The starting design was a 64-residue minibinder that laid two helices, joined by an acidic loop, against the helical surface of PhoU, a phosphate transport accessory protein from Gammaproteobacteria. Every structure and outcome here is a prediction, with no binding measurements behind it.

Target: MDSLNLNKHISGQFNAELESIRTQVMTMGGMVEQQLSDAITAMHNQDSDLAKRVIEGDKNVNMMEVAIDEACVRIIAKRQPTASDLRLVMVISKTIAELERIGDVADKICRTALEKFSSSISRCW

Starting binder: DDDDDDEEELRRREEALERMIERVKALEEDDFDDDEDVEELERAAEKLLPLVRDLYKLLYRALQ

This is the structural model for those sequences.
Amino acid sequence: MDSLNLNKHISGQFNAELESIRTQVMTMGGMVEQQLSDAITAMHNQDSDLAKRVIEGDKNVNMMEVAIDEACVRIIAKRQPTASDLRLVMVISKTIAELERIGDVADKICRTALEKFSSSISRCW
Amino acid sequence: DDDDDDEEELRRREEALERMIERVKALEEDDFDDDEDVEELERAAEKLLPLVRDLYKLLYRALQ
């Protein structure tokens, strides 16, 4: 009948691995969204403690990116992906790299804010 | 014809994702310099925040 149906059966394990990656992407995205939102709140409220927590939390974003990249590498290594599959993995990798850079932006914002908070309070000149 | 519509929708989602990535990169290059003051950083971050949500949701849909 259809070779397409056979291909779907062969790639069932691949679809399960993609579903796991989709879940991890949602988790990473939520972490980055929260980090950026917290950075904005820290700036708005001059909340040094929140800014420090954002800086510490950036490590979790970095760990998540590494985990997703490793999952992508495992799929490539184990599944003999088609060109279409490789394109998809590349889009995943590119997107999580941008999410990680946004996490870095939140970190940078908080570091800059802490410097400015200190200057505003301790230097009256 | 239905298959063509589904493939076109998937391709459209991938293209939207690429455009979003380019918008994020442009913001990162122009608005988050080391010399920016806090007010400029806050304004840039407020522009970026809604794009973050759209970015990972677009990727999630592209993986279907």

The binder's first helix ran along the target from R87 to V105, and its loop reached target K108 and I109. The second helix covered a largely hydrophobic strip that included target M26, L36, I40 and I92. Each variant was compared with the template, meaning the best design up to that point.

## E46K

Binder E46, in the second helix, rested against target I40. Reversing its charge was predicted to be neutral. Lysine touched the same residue, which suggests that the contact relied on the carbon stem both side chains share. The template was kept.

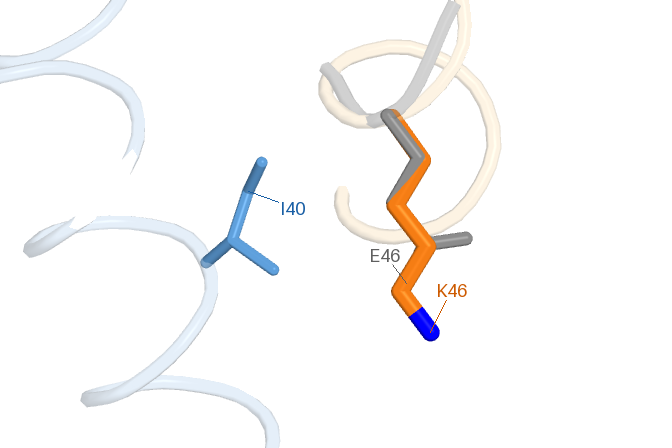
E46K beside target I40, with the old side chain gray, the new one orange and target residues blue. Each close-up shows one of several predicted models, with close polar atoms joined by dashes; a bond that most other predictions lack is treated as absent in the text.

## V38E

Near the start of the second helix, binder V38 met target M43 and K116. The glutamate variant ranked level with the template and was not adopted. E38 retained K116 but lost M43, while binder L41 picked up M43 and binder L17 reached target V91. These shifts may have offset one another.

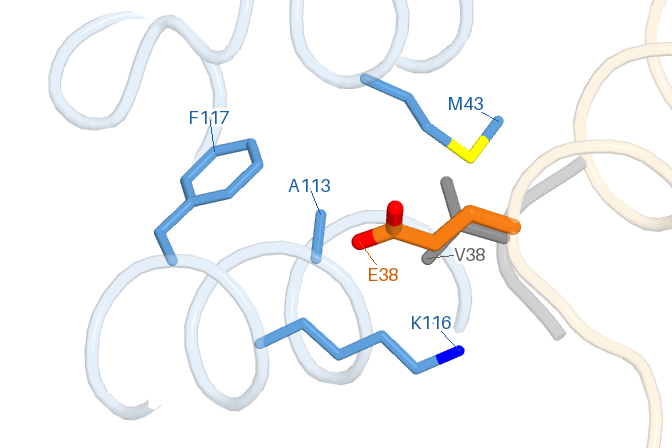
V38E with target M43, A113, K116 and F117.

## L49P

Binder L49 sat mid-helix against target E33, L36, S37 and I40. With proline there, the design scored far below the template, and no reliable binding arrangement emerged. Proline lacks the backbone NH that a helix needs, so it probably distorted the helix as well as removing a well-placed hydrophobic side chain.

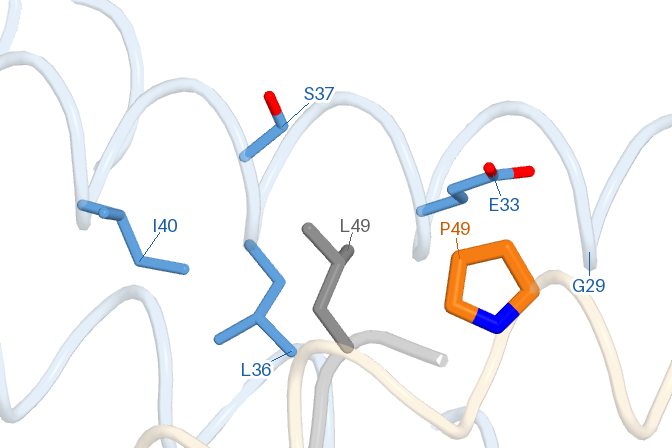
L49P laid onto the earlier design's pose, with target G29, E33, L36, S37 and I40.

## I21Y

In the first helix, binder I21 leaned on target K94 and E98. Tyrosine was predicted to be strongly deleterious, leaving the binder's placement uncertain. A long, rigid ring may not fit where a compact side chain had nestled against those residues.

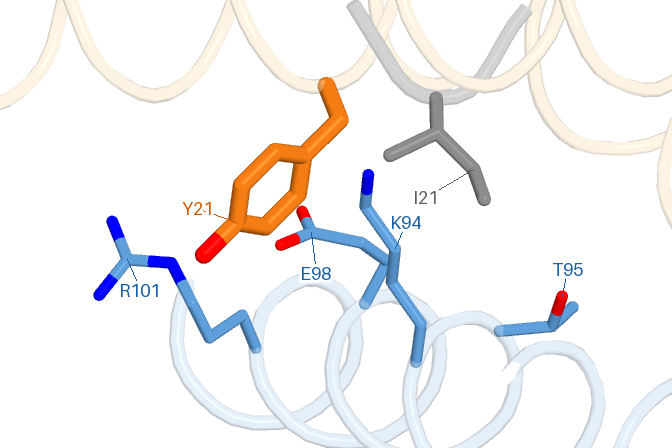
I21Y superimposed on the earlier design's pose, with target K94, T95, E98 and R101.

## L55H

Binder L55, in the second helix, contacted target T95, E98 and L99. The histidine variant ranked far lower and could not be placed with confidence. A flat, polar ring is probably a poor substitute for leucine in this partly hydrophobic spot.

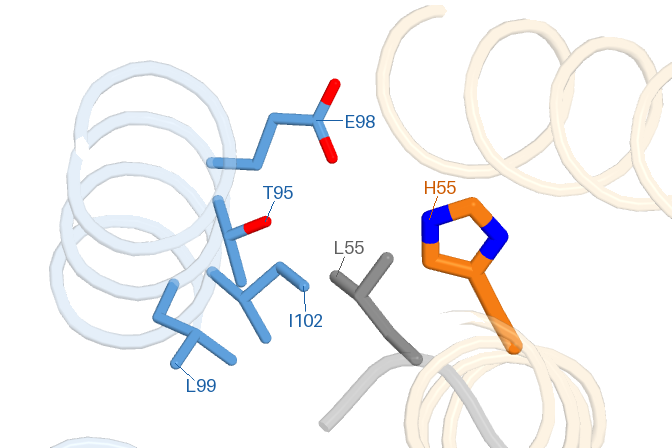
L55H with target T95, E98, L99 and I102.

## E42D

Binder E42 lay against target M43 and H44, hydrogen bonding to the histidine. Shortening it to aspartate was predicted to be neutral, so the template stood. D42 preserved both the contacts and the hydrogen bond, suggesting that either acid could reach.

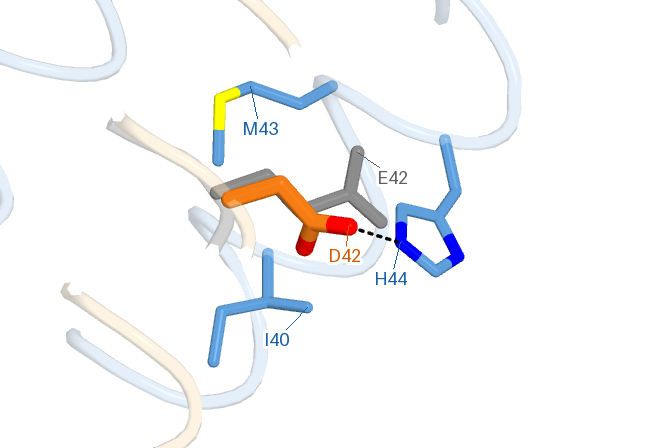
E42D with target I40, M43 and H44.

## Y60R

Toward the end of the second helix, binder Y60 touched target R22 and M26. The arginine variant scored above the template and replaced it.

R60 kept only M26, and the interface shifted elsewhere. Binder E18 gained target V91, binder L41 gained target I109, and binder E46 traded its contact with target I40 for a hydrogen bond to H44. Binder V38 and L48 lost target M43 and I102, respectively. A flexible side chain may have let the helix settle differently, but the contacts do not clearly explain the gain.

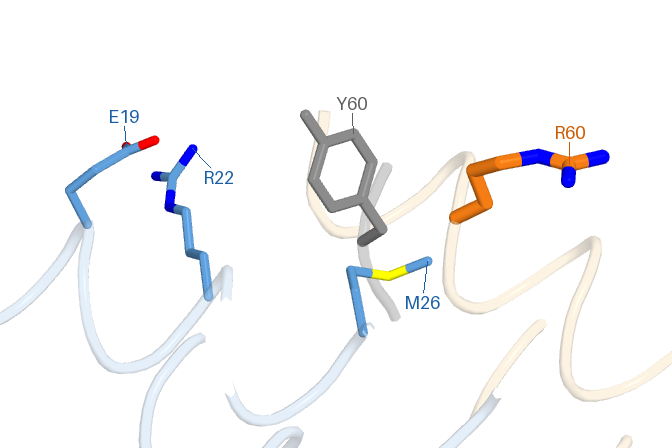
Y60R with target E19, R22 and M26.

## E28I

In the new template, binder E28 at the end of the first helix formed a salt bridge with target R101 but also sat near the negatively charged target E98. Isoleucine was predicted to be beneficial, and this variant became the template, carrying Y60R with it.

I28 nestled against target R101, I102 and V105. Removing the charge repulsion and covering a hydrophobic patch probably outweighed the lost salt bridge. Binder E36 also gained a salt bridge to target K108, while binder K25 and V38 picked up target E98 and T112, respectively.

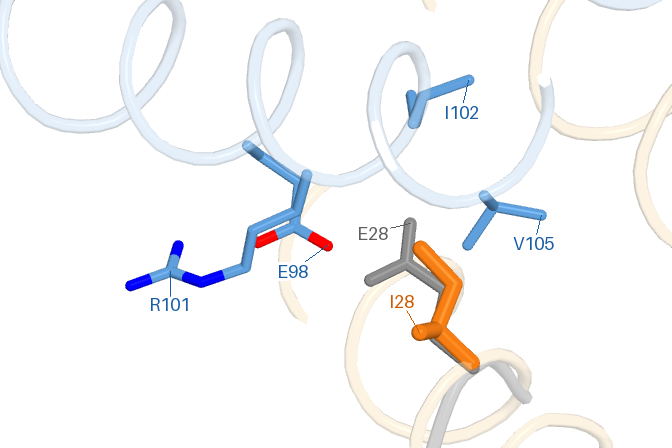
E28I with target E98, R101, I102 and V105.

## L55W

By now, binder L55 only grazed target L99 and I102. Tryptophan in its place ranked far below the template.

W55 did reach target T95, E98, L99 and I102, and binder Y56 gained a hydrogen bond to the backbone of target M26. However, binder I28 lost target I102, and the loop's salt bridge to target K108 disappeared. Taken with histidine, this suggests that rings fit poorly here, even when they touch more of the target.

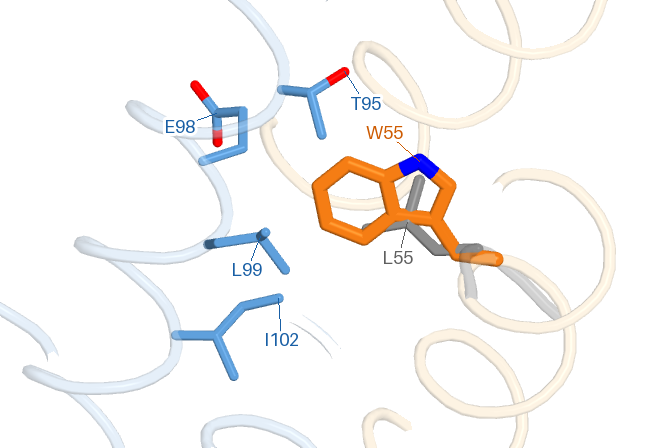
L55W with target T95, E98, L99 and I102.

## V52L

Binder V52, midway along the second helix, sat among target E33, L36 and I102. The swap to leucine was predicted to be strongly deleterious. The binder adopted a different pose, with L52 touching target T95 instead. The original site probably had too little room for even a slightly longer side chain.

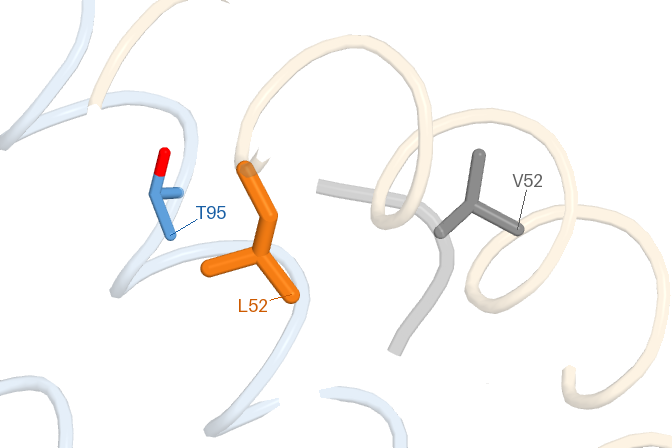
V52L with target T95, the old binder laid onto the new pose.

## Y56L

Binder Y56 covered target M26, G29 and G30. Leucine scored about the same and was not carried forward. L56 contacted target G29 and E33, while binder V52 lost target L36 and the salt bridge from binder E36 to target K108 dropped out. The shallow surface over the glycines apparently did not require an aromatic ring.

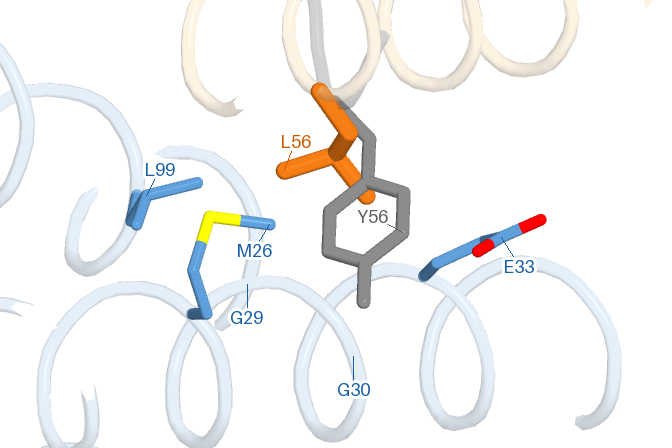
Y56L with target M26, G29, G30, E33 and L99.

## I28K

Binder I28 occupied the patch formed by target R101, I102 and V105. The lysine variant ranked much lower. The pose changed, and K28 found no lasting partner on the target. Like the earlier glutamate, lysine probably suited this hydrophobic patch less well than isoleucine, and its positive charge may also have been repelled by R101.

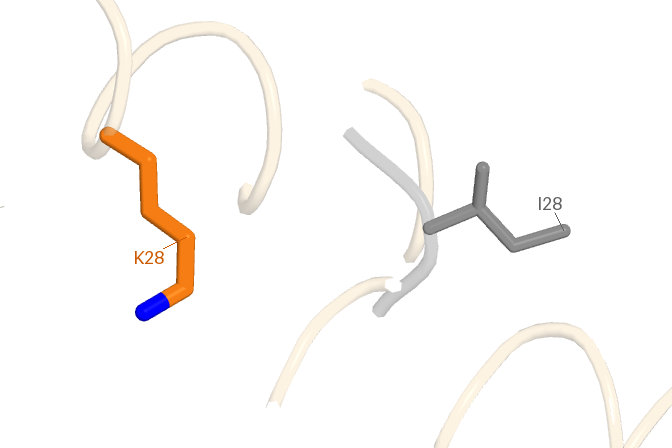
I28K with the old binder laid onto the new pose and no target residue close enough to draw.

## R60W

Binder R60 rested on target M26. Swapping it for tryptophan was predicted to be deleterious. W60 still touched M26, so the contacts offer little explanation. Since arginine had also ranked above tyrosine, a flexible, charged side chain may suit this position better than an aromatic one.

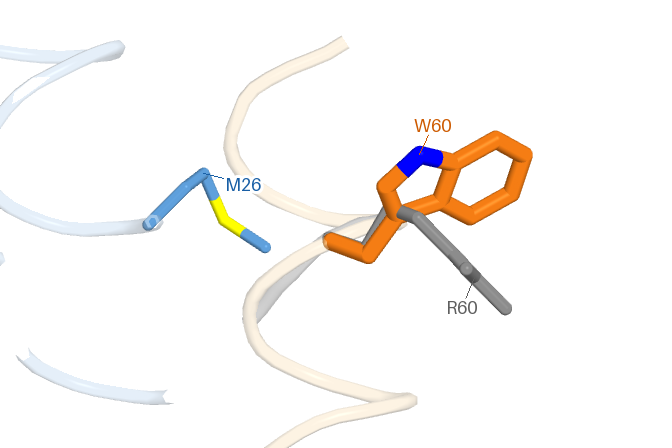
R60W with target M26.

## L59W

Late in the second helix, binder L59 fitted against target V25, M26 and T95. The tryptophan variant scored well below the template, by a large margin. W59 kept those partners and added target I92, and binder E46 regained target I40, but binder L63 lost target V25 and I92. The large ring seems to have crowded its neighbor off their shared patch.

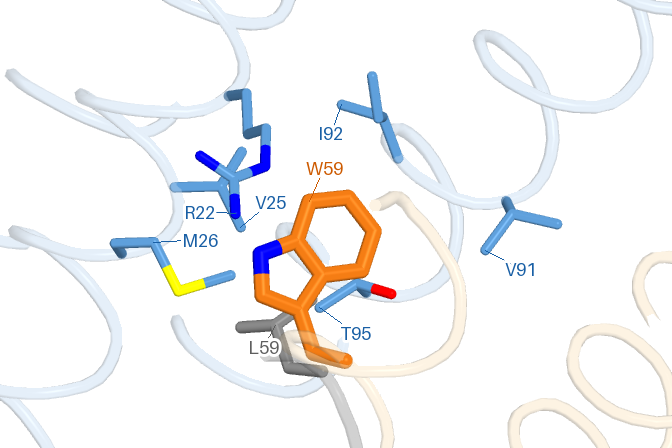
L59W with target R22, V25, M26, V91, I92 and T95.

## L63D

Near the binder's C-terminus, L63 lay against target R22, V25, M26 and I92, with a backbone hydrogen bond to R22. Aspartate ranked far lower, and the model gave no dependable pose. A short, charged side chain probably could not replace leucine on this greasy surface, even with R22 nearby.

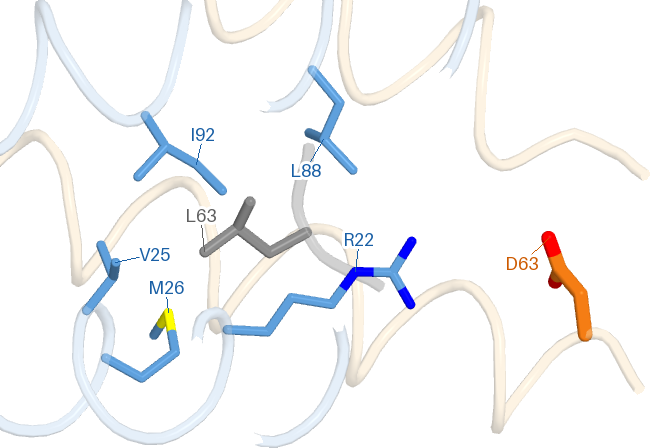
L63D laid onto the earlier design's pose, with target R22, V25, M26, L88 and I92.

## I21L

In the template, binder I21 contacted target K94, T95 and E98. Leucine was predicted to be neutral, leaving the template unchanged. L21 met the same residues. Set beside the tyrosine result, this suggests that a modest aliphatic size mattered more than the branching pattern.

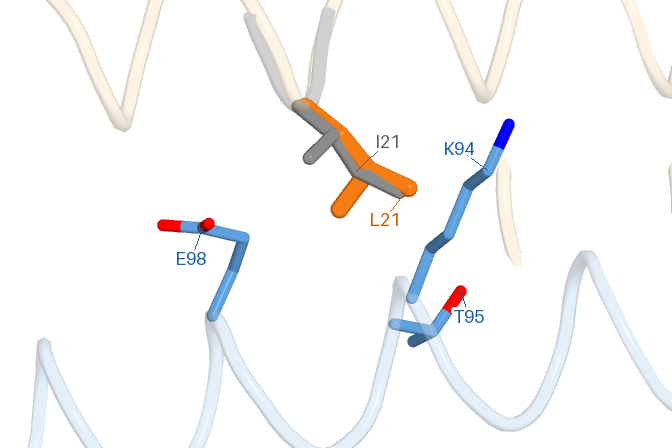
I21L with target K94, T95 and E98.

## The resulting design

The best design combined Y60R and E28I. It ranked far higher than the start, with a confidently predicted interface.

Final binder: DDDDDDEEELRRREEALERMIERVKALIEDDFDDDEDVEELERAAEKLLPLVRDLYKLLRRALQ

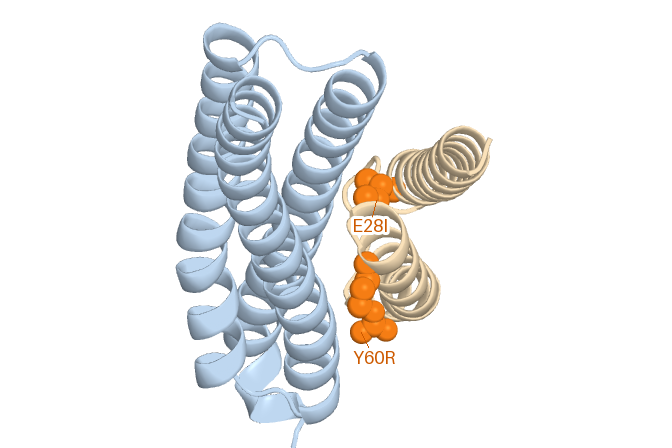
The final complex, with the target pale blue, the binder pale orange and the side chains that differ from the start as orange spheres.

## What the predictions favor

On this target, the predictions favor closely fitted aliphatic side chains along the binder's second helix: L49 against target L36 and I40, V52 between target L36 and I102, leucine at 55, and L59 and L63 on the patch around target V25 and M26. In the first helix, they favor isoleucine or leucine at 21, and isoleucine at 28 to cover target I102 and V105.

Around that core, the model placed salt bridges from binder E14, E18, E36 and R53 to target R87, K94, K108 and E33, respectively, and set binder F32 against target V105 and I109, though none of these binder residues was varied. Arginine was preferred over aromatics at binder position 60, while positions 38, 42, 46 and 56 each tolerated the one swap tried.

The predictions argue against proline at binder position 49, charge at 28 or 63, a longer side chain at 52, and rings at 21, 55 or 59. Reaching more target residues did not help when the added bulk came at the expense of neighboring contacts.